Engineer: The target is a Rap1a immunity protein domain-containing protein from a Gammaproteobacteria bacterium.

Target sequence: MRVTGKSIALVAALSAAPAMAAEQVATTADLLALCSVTVEDPAYPAAMGFCLGYIDAALDYHAAISAGPNNHPVTCPDDSITREEVVQVFVQASKTSAGLPGNEAPVEGVMRAVYEKWPCSGQ

Starting minibinder sequence: MEDFEKDIKELILILFKIIYYKYYLELYLQHLIKKKGMNEEEAKKEVKKEMDKIFEEMKKEFPEEFNKLIEEIKEKIEERLEKELKKELKKS

A model of the two together, with the target as the first chain:
Amino acid sequence: MRVTGKSIALVAALSAAPAMAAEQVATTADLLALCSVTVEDPAYPAAMGFCLGYIDAALDYHAAISAGPNNHPVTCPDDSITREEVVQVFVQASKTSAGLPGNEAPVEGVMRAVYEKWPCSGQ
Amino acid sequence: MEDFEKDIKELILILFKIIYYKYYLELYLQHLIKKKGMNEEEAKKEVKKEMDKIFEEMKKEFPEEFNKLIEEIKEKIEERLEKELKKELKKS
């Protein structure tokens, strides 16, 4: 059961049991729960750290696979966009009427959010 | 085939955890200064304790052959945290 309370306990366990992190953040909904923890929550450093790390890695991988002359990037944010801004875009996308499919892999949710926010020209 | 994919997955997990721990420790440092009101020396000591604990646990989690890599990255994260500490104190 990955309801709100379980997600917070999971984040605390990530600090104590690092090998389990990937298996316990299996879906977009799981990642969204971590990215939505507020700065007032004592779990914030661990939860937001995981959130930022995941999104940073996903965007770095996307940049690497999009670099070839025959490849097309999915999203085209300008150079000034920070990882923190991407987190907020991801969280806000889940609140729109379109929402984010919670059952998808976390990277799918992240990429949907950034695609909608920063579409490439000529799409 | 399962053993090869498991080895690749372990390396990916190490790299991801390193990125995660970098952000975690930076946010923990900010928390100690902003919410707990710690000075530079207090915050540095607390972050060092947390970092040592995390990296020792990480070395137990992964095969011994990754220990050298984990230590080298710990040193890089320490250097980054020193820069972040100076940034936070400059703001106050």
């Amino acid at each position: 059961m990955r309801v709100t309370g379980k997600s917070i306990a999971l984040v605390a366990a990530l600090s104590a049991a690092p090998a389990m992190a990937a298996e316990q953040v299996a879906t977009t909904a799981d990642l969204l729960a971590l990215c939505s923890v507020t700065v007032e929550d004592p779990a914030y450093p661990a939860a937001m750290g995981f959130c930022l790390g995941y999104i940073d890695a996903a965007l770095d991988y996307h940049a690497a696979i999009s670099a070839g002359p025959n490849n097309h990037p999915v999203t085209c944010p300008d150079d000034s966009i920070t990882r923190e801004e991407v987190v907020q875009v991801f969280v806000q996308a889940s609140k729109t009427s379109a929402g984010l499919p919670g059952n998808e892999a976390p990277v799918e949710g992240v990429m949907r959010a950034v695609y909608e926010k920063w579409p490439c020209s000529g799409q | 085939m399962e053993d090869f994919e498991k080895d690749i997955k372990e390396l990916i997990l190490i790299l991801f955890k390193i990125i995660y721990y970098k952000y975690y420790l930076e946010l923990y440092l900010q928390h100690l200064i902003k919410k707990k009101g710690m000075n530079e020396e207090e915050a540095k000591k607390e972050v060092k304790k947390e970092m040592d604990k995390i990296f020792e646990e990480m070395k137990k989690e992964f095969p011994e052959e990754f220990n050298k890599l984990i230590e080298e990255i710990k040193e890089k994260i320490e250097e980054r945290l020193e820069k972040e500490l100076k940034k936070e104190l400059k703001k106050s």

Analyst: All structures here are computer models, and the effects on binding are predicted from them rather than measured.

Engineer: What does Y20S do to the starting binder?

Analyst: Predicted affinity is about the same, so the baseline stays. Tyr20, on the binder's first helix, rests against the target's Ala46, Gly49 and Phe50. Serine only grazes this area, but the binder shifts and its Ile19 reaches target Asp56, which may offset the lost ring.

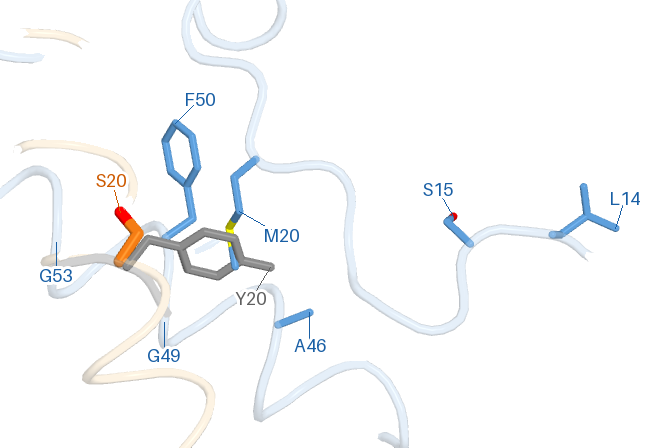
Y20S near target Ala46, Gly49 and Phe50, with the old side chain gray, the new one orange and target residues blue. Here and below, any dashes link polar atoms that lie close in one sampled model; the text counts only contacts that most of the models share.

Engineer: What about Y23E/Y24H?

Analyst: The predicted effect is strongly negative. Binder Tyr23 lies across target Gly49, Leu52 and Gly53 and hydrogen-bonds to Asp56, while Tyr24 covers Pro45 and Ala46. The new design has no reliable bound model. Putting a negative charge beside Asp56 could be costly, but either replacement might be responsible.

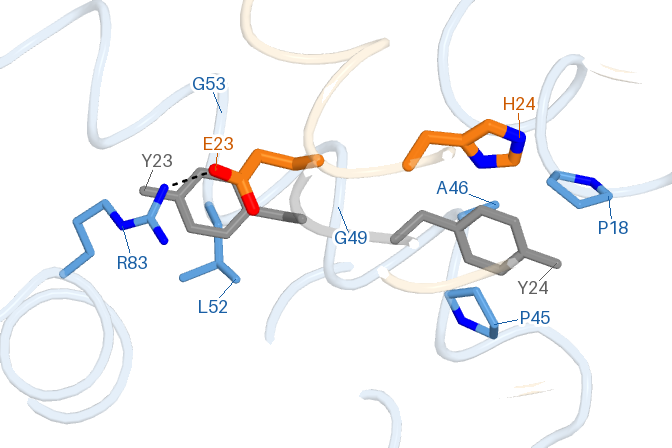
Y23E/Y24H with target Pro45, Ala46, Gly49, Leu52 and Gly53.

Engineer: How does L27P fare?

Analyst: It is predicted to destabilize the complex, and the docking becomes uncertain. Leu27 sits on the first helix against target Tyr44, Pro45 and Met48. Proline has less reach and cannot donate a backbone hydrogen bond, so it probably disturbs both the packing and the helix.

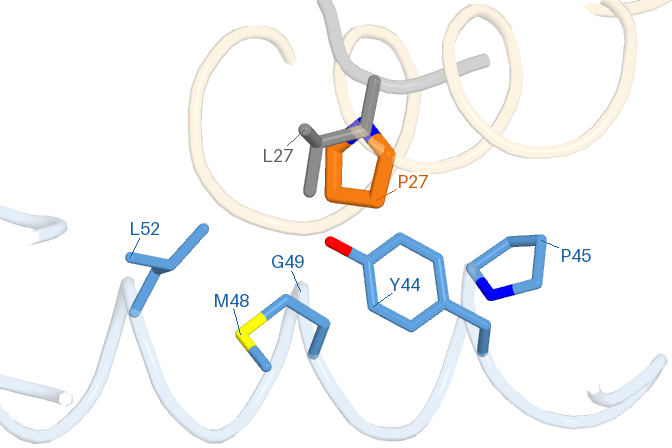
L27P beside target Tyr44, Pro45 and Met48.

Engineer: And F16E/Y21S?

Analyst: That pair is expected to hurt badly. In the baseline, binder Phe16 touches target Phe50 and binder Tyr21 touches target Pro18. With both rings gone, no convincing arrangement emerges. A carboxylate is a poor partner for Phe50, though this design cannot separate the two losses.

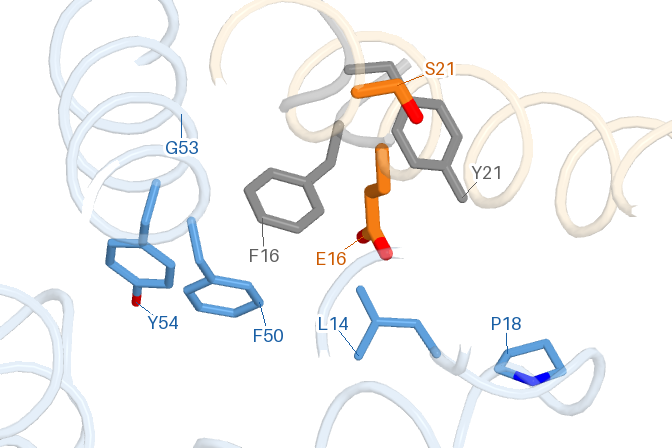
F16E/Y21S with target Pro18 and Phe50.

Engineer: What happens with L27Y/E61I?

Analyst: Predicted affinity is lower, with no dependable placement of the binder. Tyrosine may be too bulky for leucine's spot against target Tyr44, Pro45 and Met48. Glu61, on the binder's second helix, only brushes target Ala19, but its replacement could also contribute.

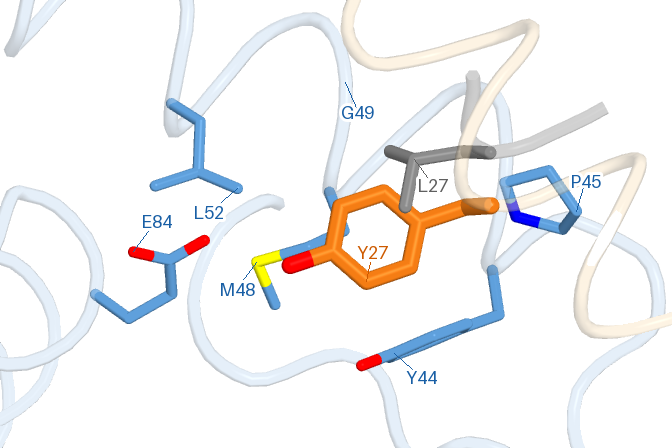
L27Y near target Tyr44, Pro45 and Met48.

Engineer: What does Y24D do?

Analyst: It is predicted to destabilize the complex severely, leaving the binding mode unresolved. The binder's Tyr24 offers a broad face to target Pro45 and Ala46. Aspartate is short and charged, so it seems ill suited to that nonpolar patch.

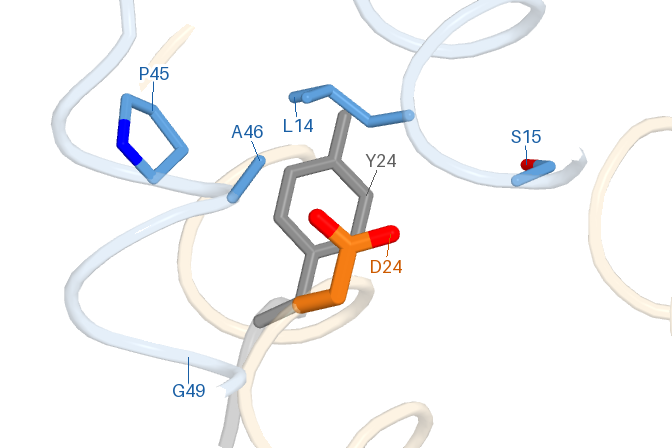
Y24D next to target Pro45 and Ala46.

Engineer: How about Y21L?

Analyst: The predicted effect is neutral, and the baseline is unchanged. Leucine gives up the tyrosine's contact with target Pro18, while the binder moves and its Ile19 meets target Ala57. The ring at position 21 looks dispensable.

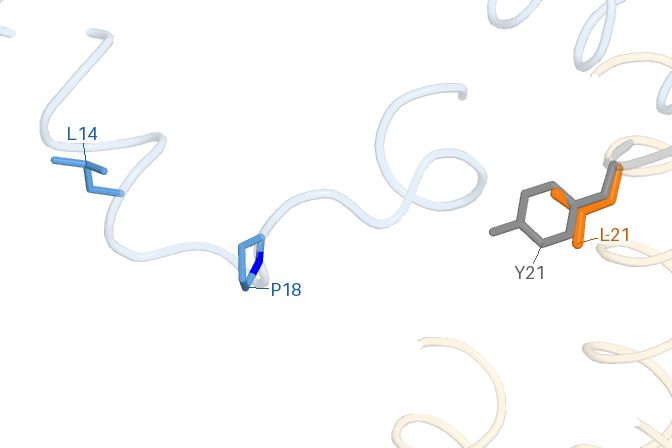
Y21L with target Leu14 and Pro18.

Engineer: And the same replacement at another tyrosine, Y24L?

Analyst: Here predicted affinity is much lower, and the binder cannot be placed with confidence. Leucine is nonpolar, yet it does not stand in for tyrosine on target Pro45 and Ala46. The flat ring, its reach or its hydroxyl apparently matters.

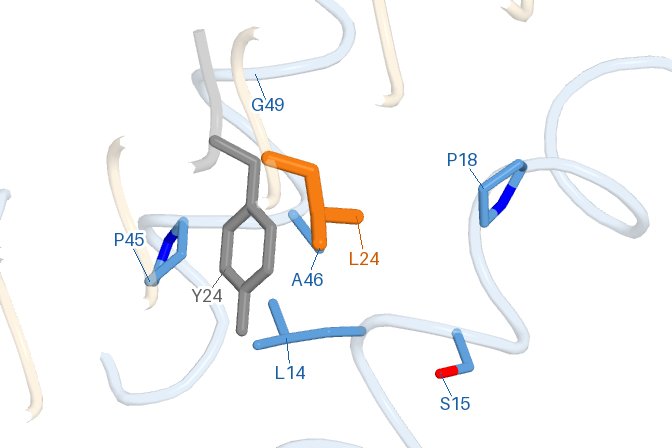
Y24L near target Pro45, Ala46 and Gly49.

Engineer: What about Y24F/E61I?

Analyst: The predicted effect is again strongly negative, without a trustworthy complex. Phenylalanine keeps the ring that meets target Pro45 and Ala46 and loses only the hydroxyl. Binder Tyr24 shows no hydrogen bond to the target, so its contacts don't explain this. E61I comes along too, so the hydroxyl cannot be singled out.

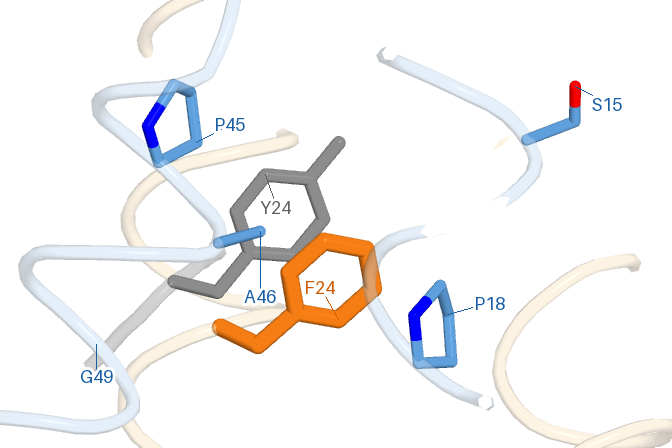
Y24F beside target Pro45 and Ala46.

Engineer: How does L27H do?

Analyst: It is expected to hurt a great deal, and no clear docking survives. Histidine brings a rigid, polar ring to target Tyr44, Pro45 and Met48. Taken with the other replacements here, that suggests the patch prefers leucine's shape and nonpolar character.

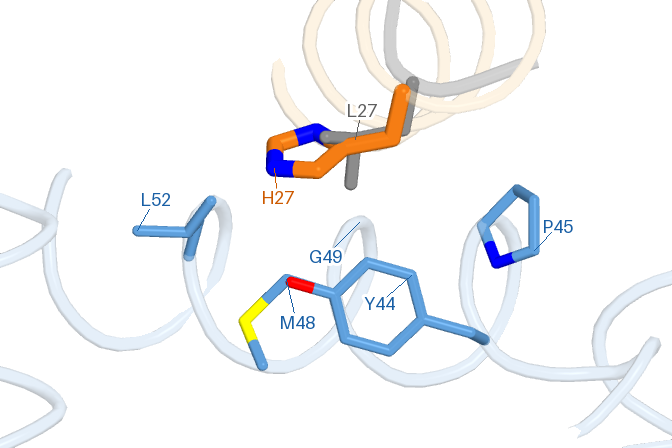
L27H with target Tyr44, Pro45 and Met48.

Engineer: What does L15H do?

Analyst: Predicted affinity is much higher, and this design becomes the baseline. Leu15, on the first helix, has no consistent contact with the target. Histidine both leans on target Tyr61 and hydrogen-bonds to it, as a polar ring can. Binder Ile12 also reaches Tyr61, and binder Ile19 gains Asp56 and Ala57, so this end of the helix appears better seated.

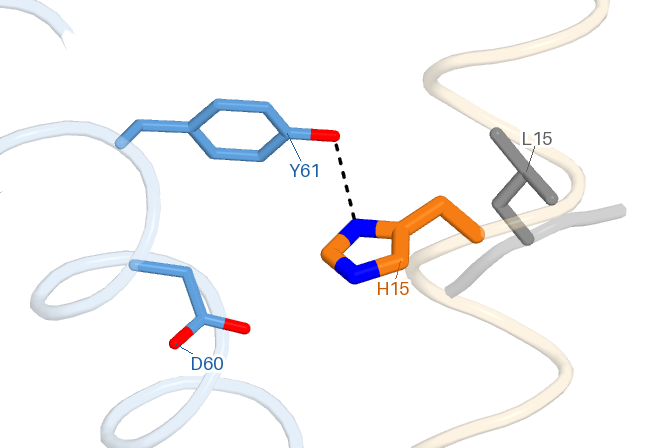
L15H near target Asp60 and Tyr61.

Engineer: With His15 in place, what about F16Y/E26D?

Analyst: It is predicted to destabilize the complex greatly. Binder Phe16 now nestles against target Phe50, Gly53 and Tyr54, but tyrosine loses these and touches Ala57 instead. Perhaps the hydroxyl doesn't fit. Binder position 26 makes no lasting contact either way, so F16Y is the likelier cause, though it isn't isolated.

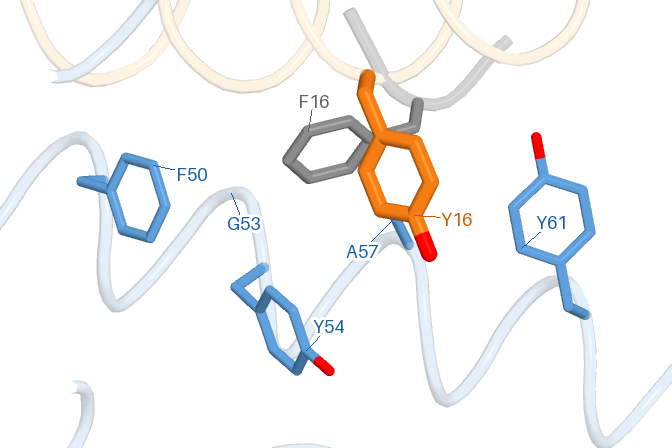
F16Y with target Phe50, Gly53, Tyr54 and Ala57.

Engineer: And I19K/Y20M?

Analyst: The predicted effect is positive, so both join the baseline. Binder Lys19 keeps isoleucine's contacts with target Gly53, Asp56 and Ala57 and adds salt bridges to Asp56 and Asp60. Its long hydrocarbon stem and charged tip suit that surface. Binder Met20 keeps target Phe50 but loses Gly49 and Pro18, including the tyrosine's hydrogen bond to the Pro18 backbone. The salt bridges plausibly drive the gain, although the replacements arrive together.

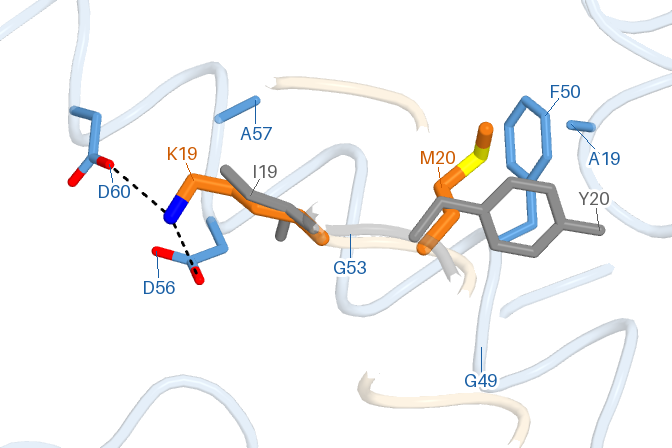
I19K/Y20M with target Phe50, Gly53, Asp56, Ala57 and Asp60.

Engineer: What happens with F16L/Y28P?

Analyst: Predicted affinity is far lower, and the binder's position is uncertain. Leucine replaces a ring that touches target Phe50, Gly53, Tyr54 and Ala57. Binder Tyr28 only skims target Pro45, but proline there could bend the first helix, so the loss may owe little to Leu16.

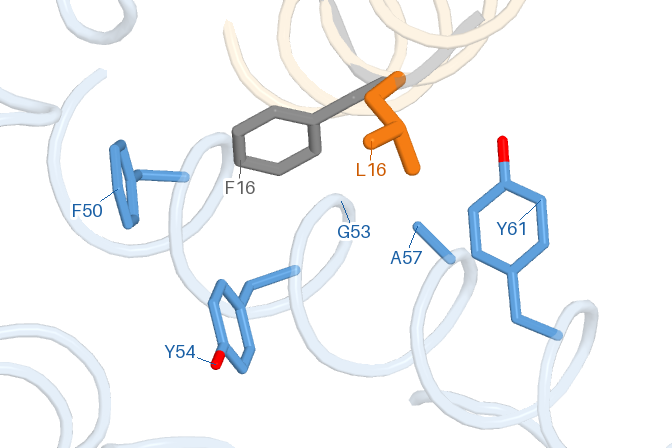
F16L laid onto the earlier design's pose, with target Phe50, Gly53, Tyr54 and Ala57.

Engineer: What about H15L/F16M?

Analyst: The predicted effect is roughly nil, and the baseline stays. Leu15 loses histidine's contacts with target Asp60 and Tyr61, including the hydrogen bond, and Met16 retains only Ala57. Binder Met20 picks up target Tyr54, but that hardly explains why the losses cost so little. With Lys19 present, the design may depend less on His15.

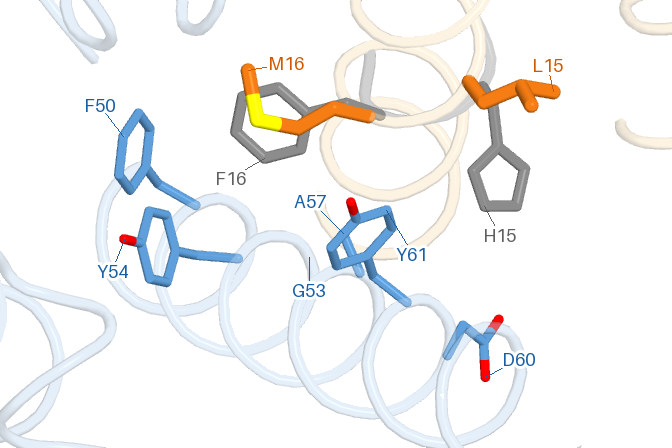
H15L/F16M with target Phe50, Tyr54, Ala57, Asp60 and Tyr61.

Engineer: How does K17S/L27N fare?

Analyst: This pair is expected to hurt substantially. Binder Ser17 loses the lysine's contact with target Ala19. Binder Asn27 keeps target Pro45 but lets go of Tyr44 and Met48, and the binder shifts. A small polar group on that patch fits the earlier losses at position 27, though K17S may share the blame.

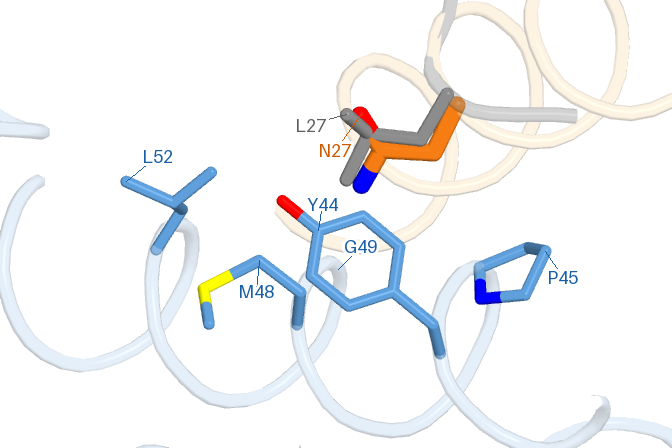
L27N near target Tyr44, Pro45 and Met48.

Engineer: And M20F/K35I?

Analyst: It is predicted to stabilize the complex, and both replacements are carried forward. Binder Phe20 keeps target Phe50 and regains Pro18 and Gly49, where glycine leaves room for a flat ring. Binder Tyr28 also settles onto target Pro45. Binder Ile35 lightly touches the target's loop at Val39 and Glu40, whereas lysine grazes just Val39. The ring seems the likelier contributor, but neither replacement appears alone.

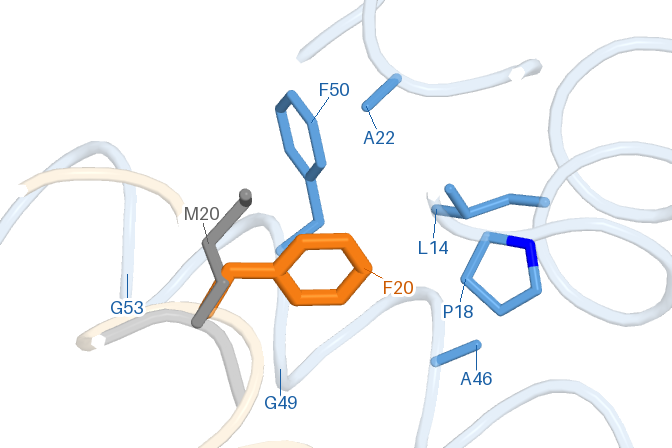
M20F with target Pro18, Gly49 and Phe50.

Engineer: What does S92Q do?

Analyst: Predicted affinity is essentially unchanged, so it isn't kept. This is the binder's C-terminal residue, outside the helices, and neither serine nor glutamine engages the target consistently.

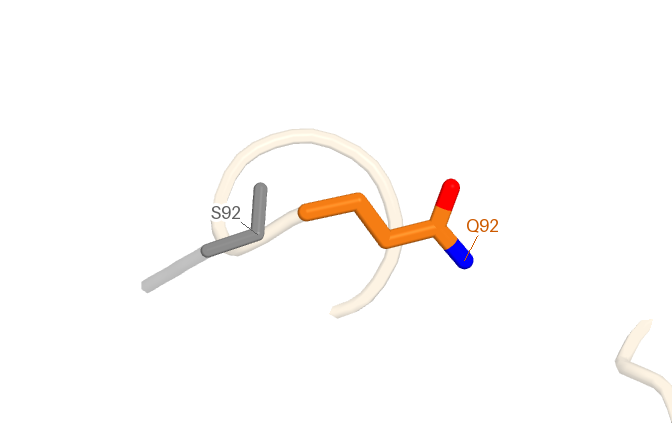
S92Q, with no target residue close enough to draw.

Engineer: And D52E/E56D?

Analyst: It is expected neither to help nor to hurt, and the baseline stands. Both residues lie on the binder's second helix, keep their negative charge and make no regular contact with the target.

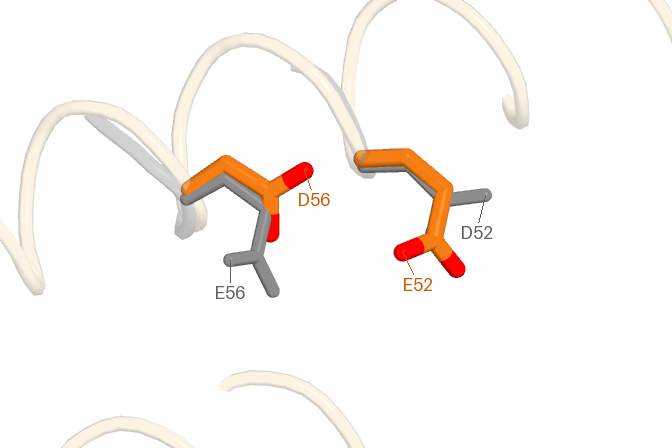
D52E/E56D, with no target residue near enough to show.

Engineer: Which design is best overall?

Analyst: The one carrying L15H/I19K/Y20F/K35I relative to the start. Its predicted affinity is much higher than the starting binder's, and its interface is modelled with confidence.

Final sequence: MEDFEKDIKELILIHFKIKFYKYYLELYLQHLIKIKGMNEEEAKKEVKKEMDKIFEEMKKEFPEEFNKLIEEIKEKIEERLEKELKKELKKS

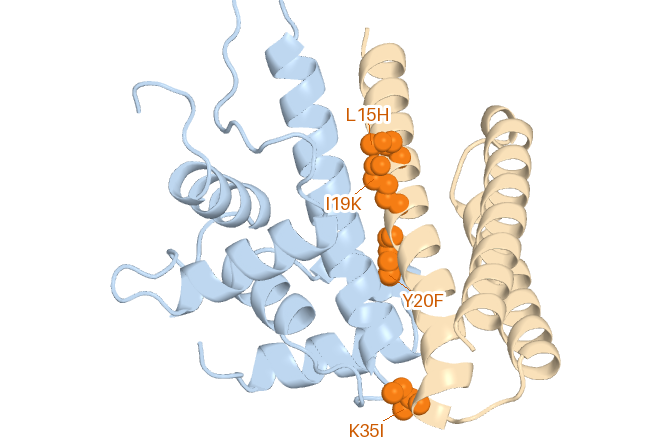
The whole final complex, with the target pale blue, the binder pale orange and side chains that differ from the start as orange spheres.

Engineer: So what does this target want from a binder?

Analyst: The predictions favor a helix that lays rings and nonpolar side chains along the target's stretch from Tyr44 to Tyr54, with polar partners for its Asp56, Asp60 and Tyr61.

On the binder, they favor keeping Tyr24 over target Pro45 and Ala46, and Leu27 against Tyr44, Pro45 and Met48, since every design altering either is predicted to bind less well. Tyr23 spans target Gly49 to Gly53 and hydrogen-bonds to Asp56, though it is only ever replaced in a pair. Phe16 suits the target's Phe50 and Tyr54, with methionine tolerated in one pairing. Position 20 is more forgiving, and the best design has phenylalanine there.

At the polar end, they favor Lys19 to bridge the target's two aspartates and His15 to hydrogen-bond with its Asp60 and Tyr61. His15 gives the clearest single predicted gain, although a later design does about as well without it.

The predictions argue against acidic residues on the nonpolar contact face, polar ones at position 27, and proline within the binding helix. Conservative replacements away from the interface make little predicted difference.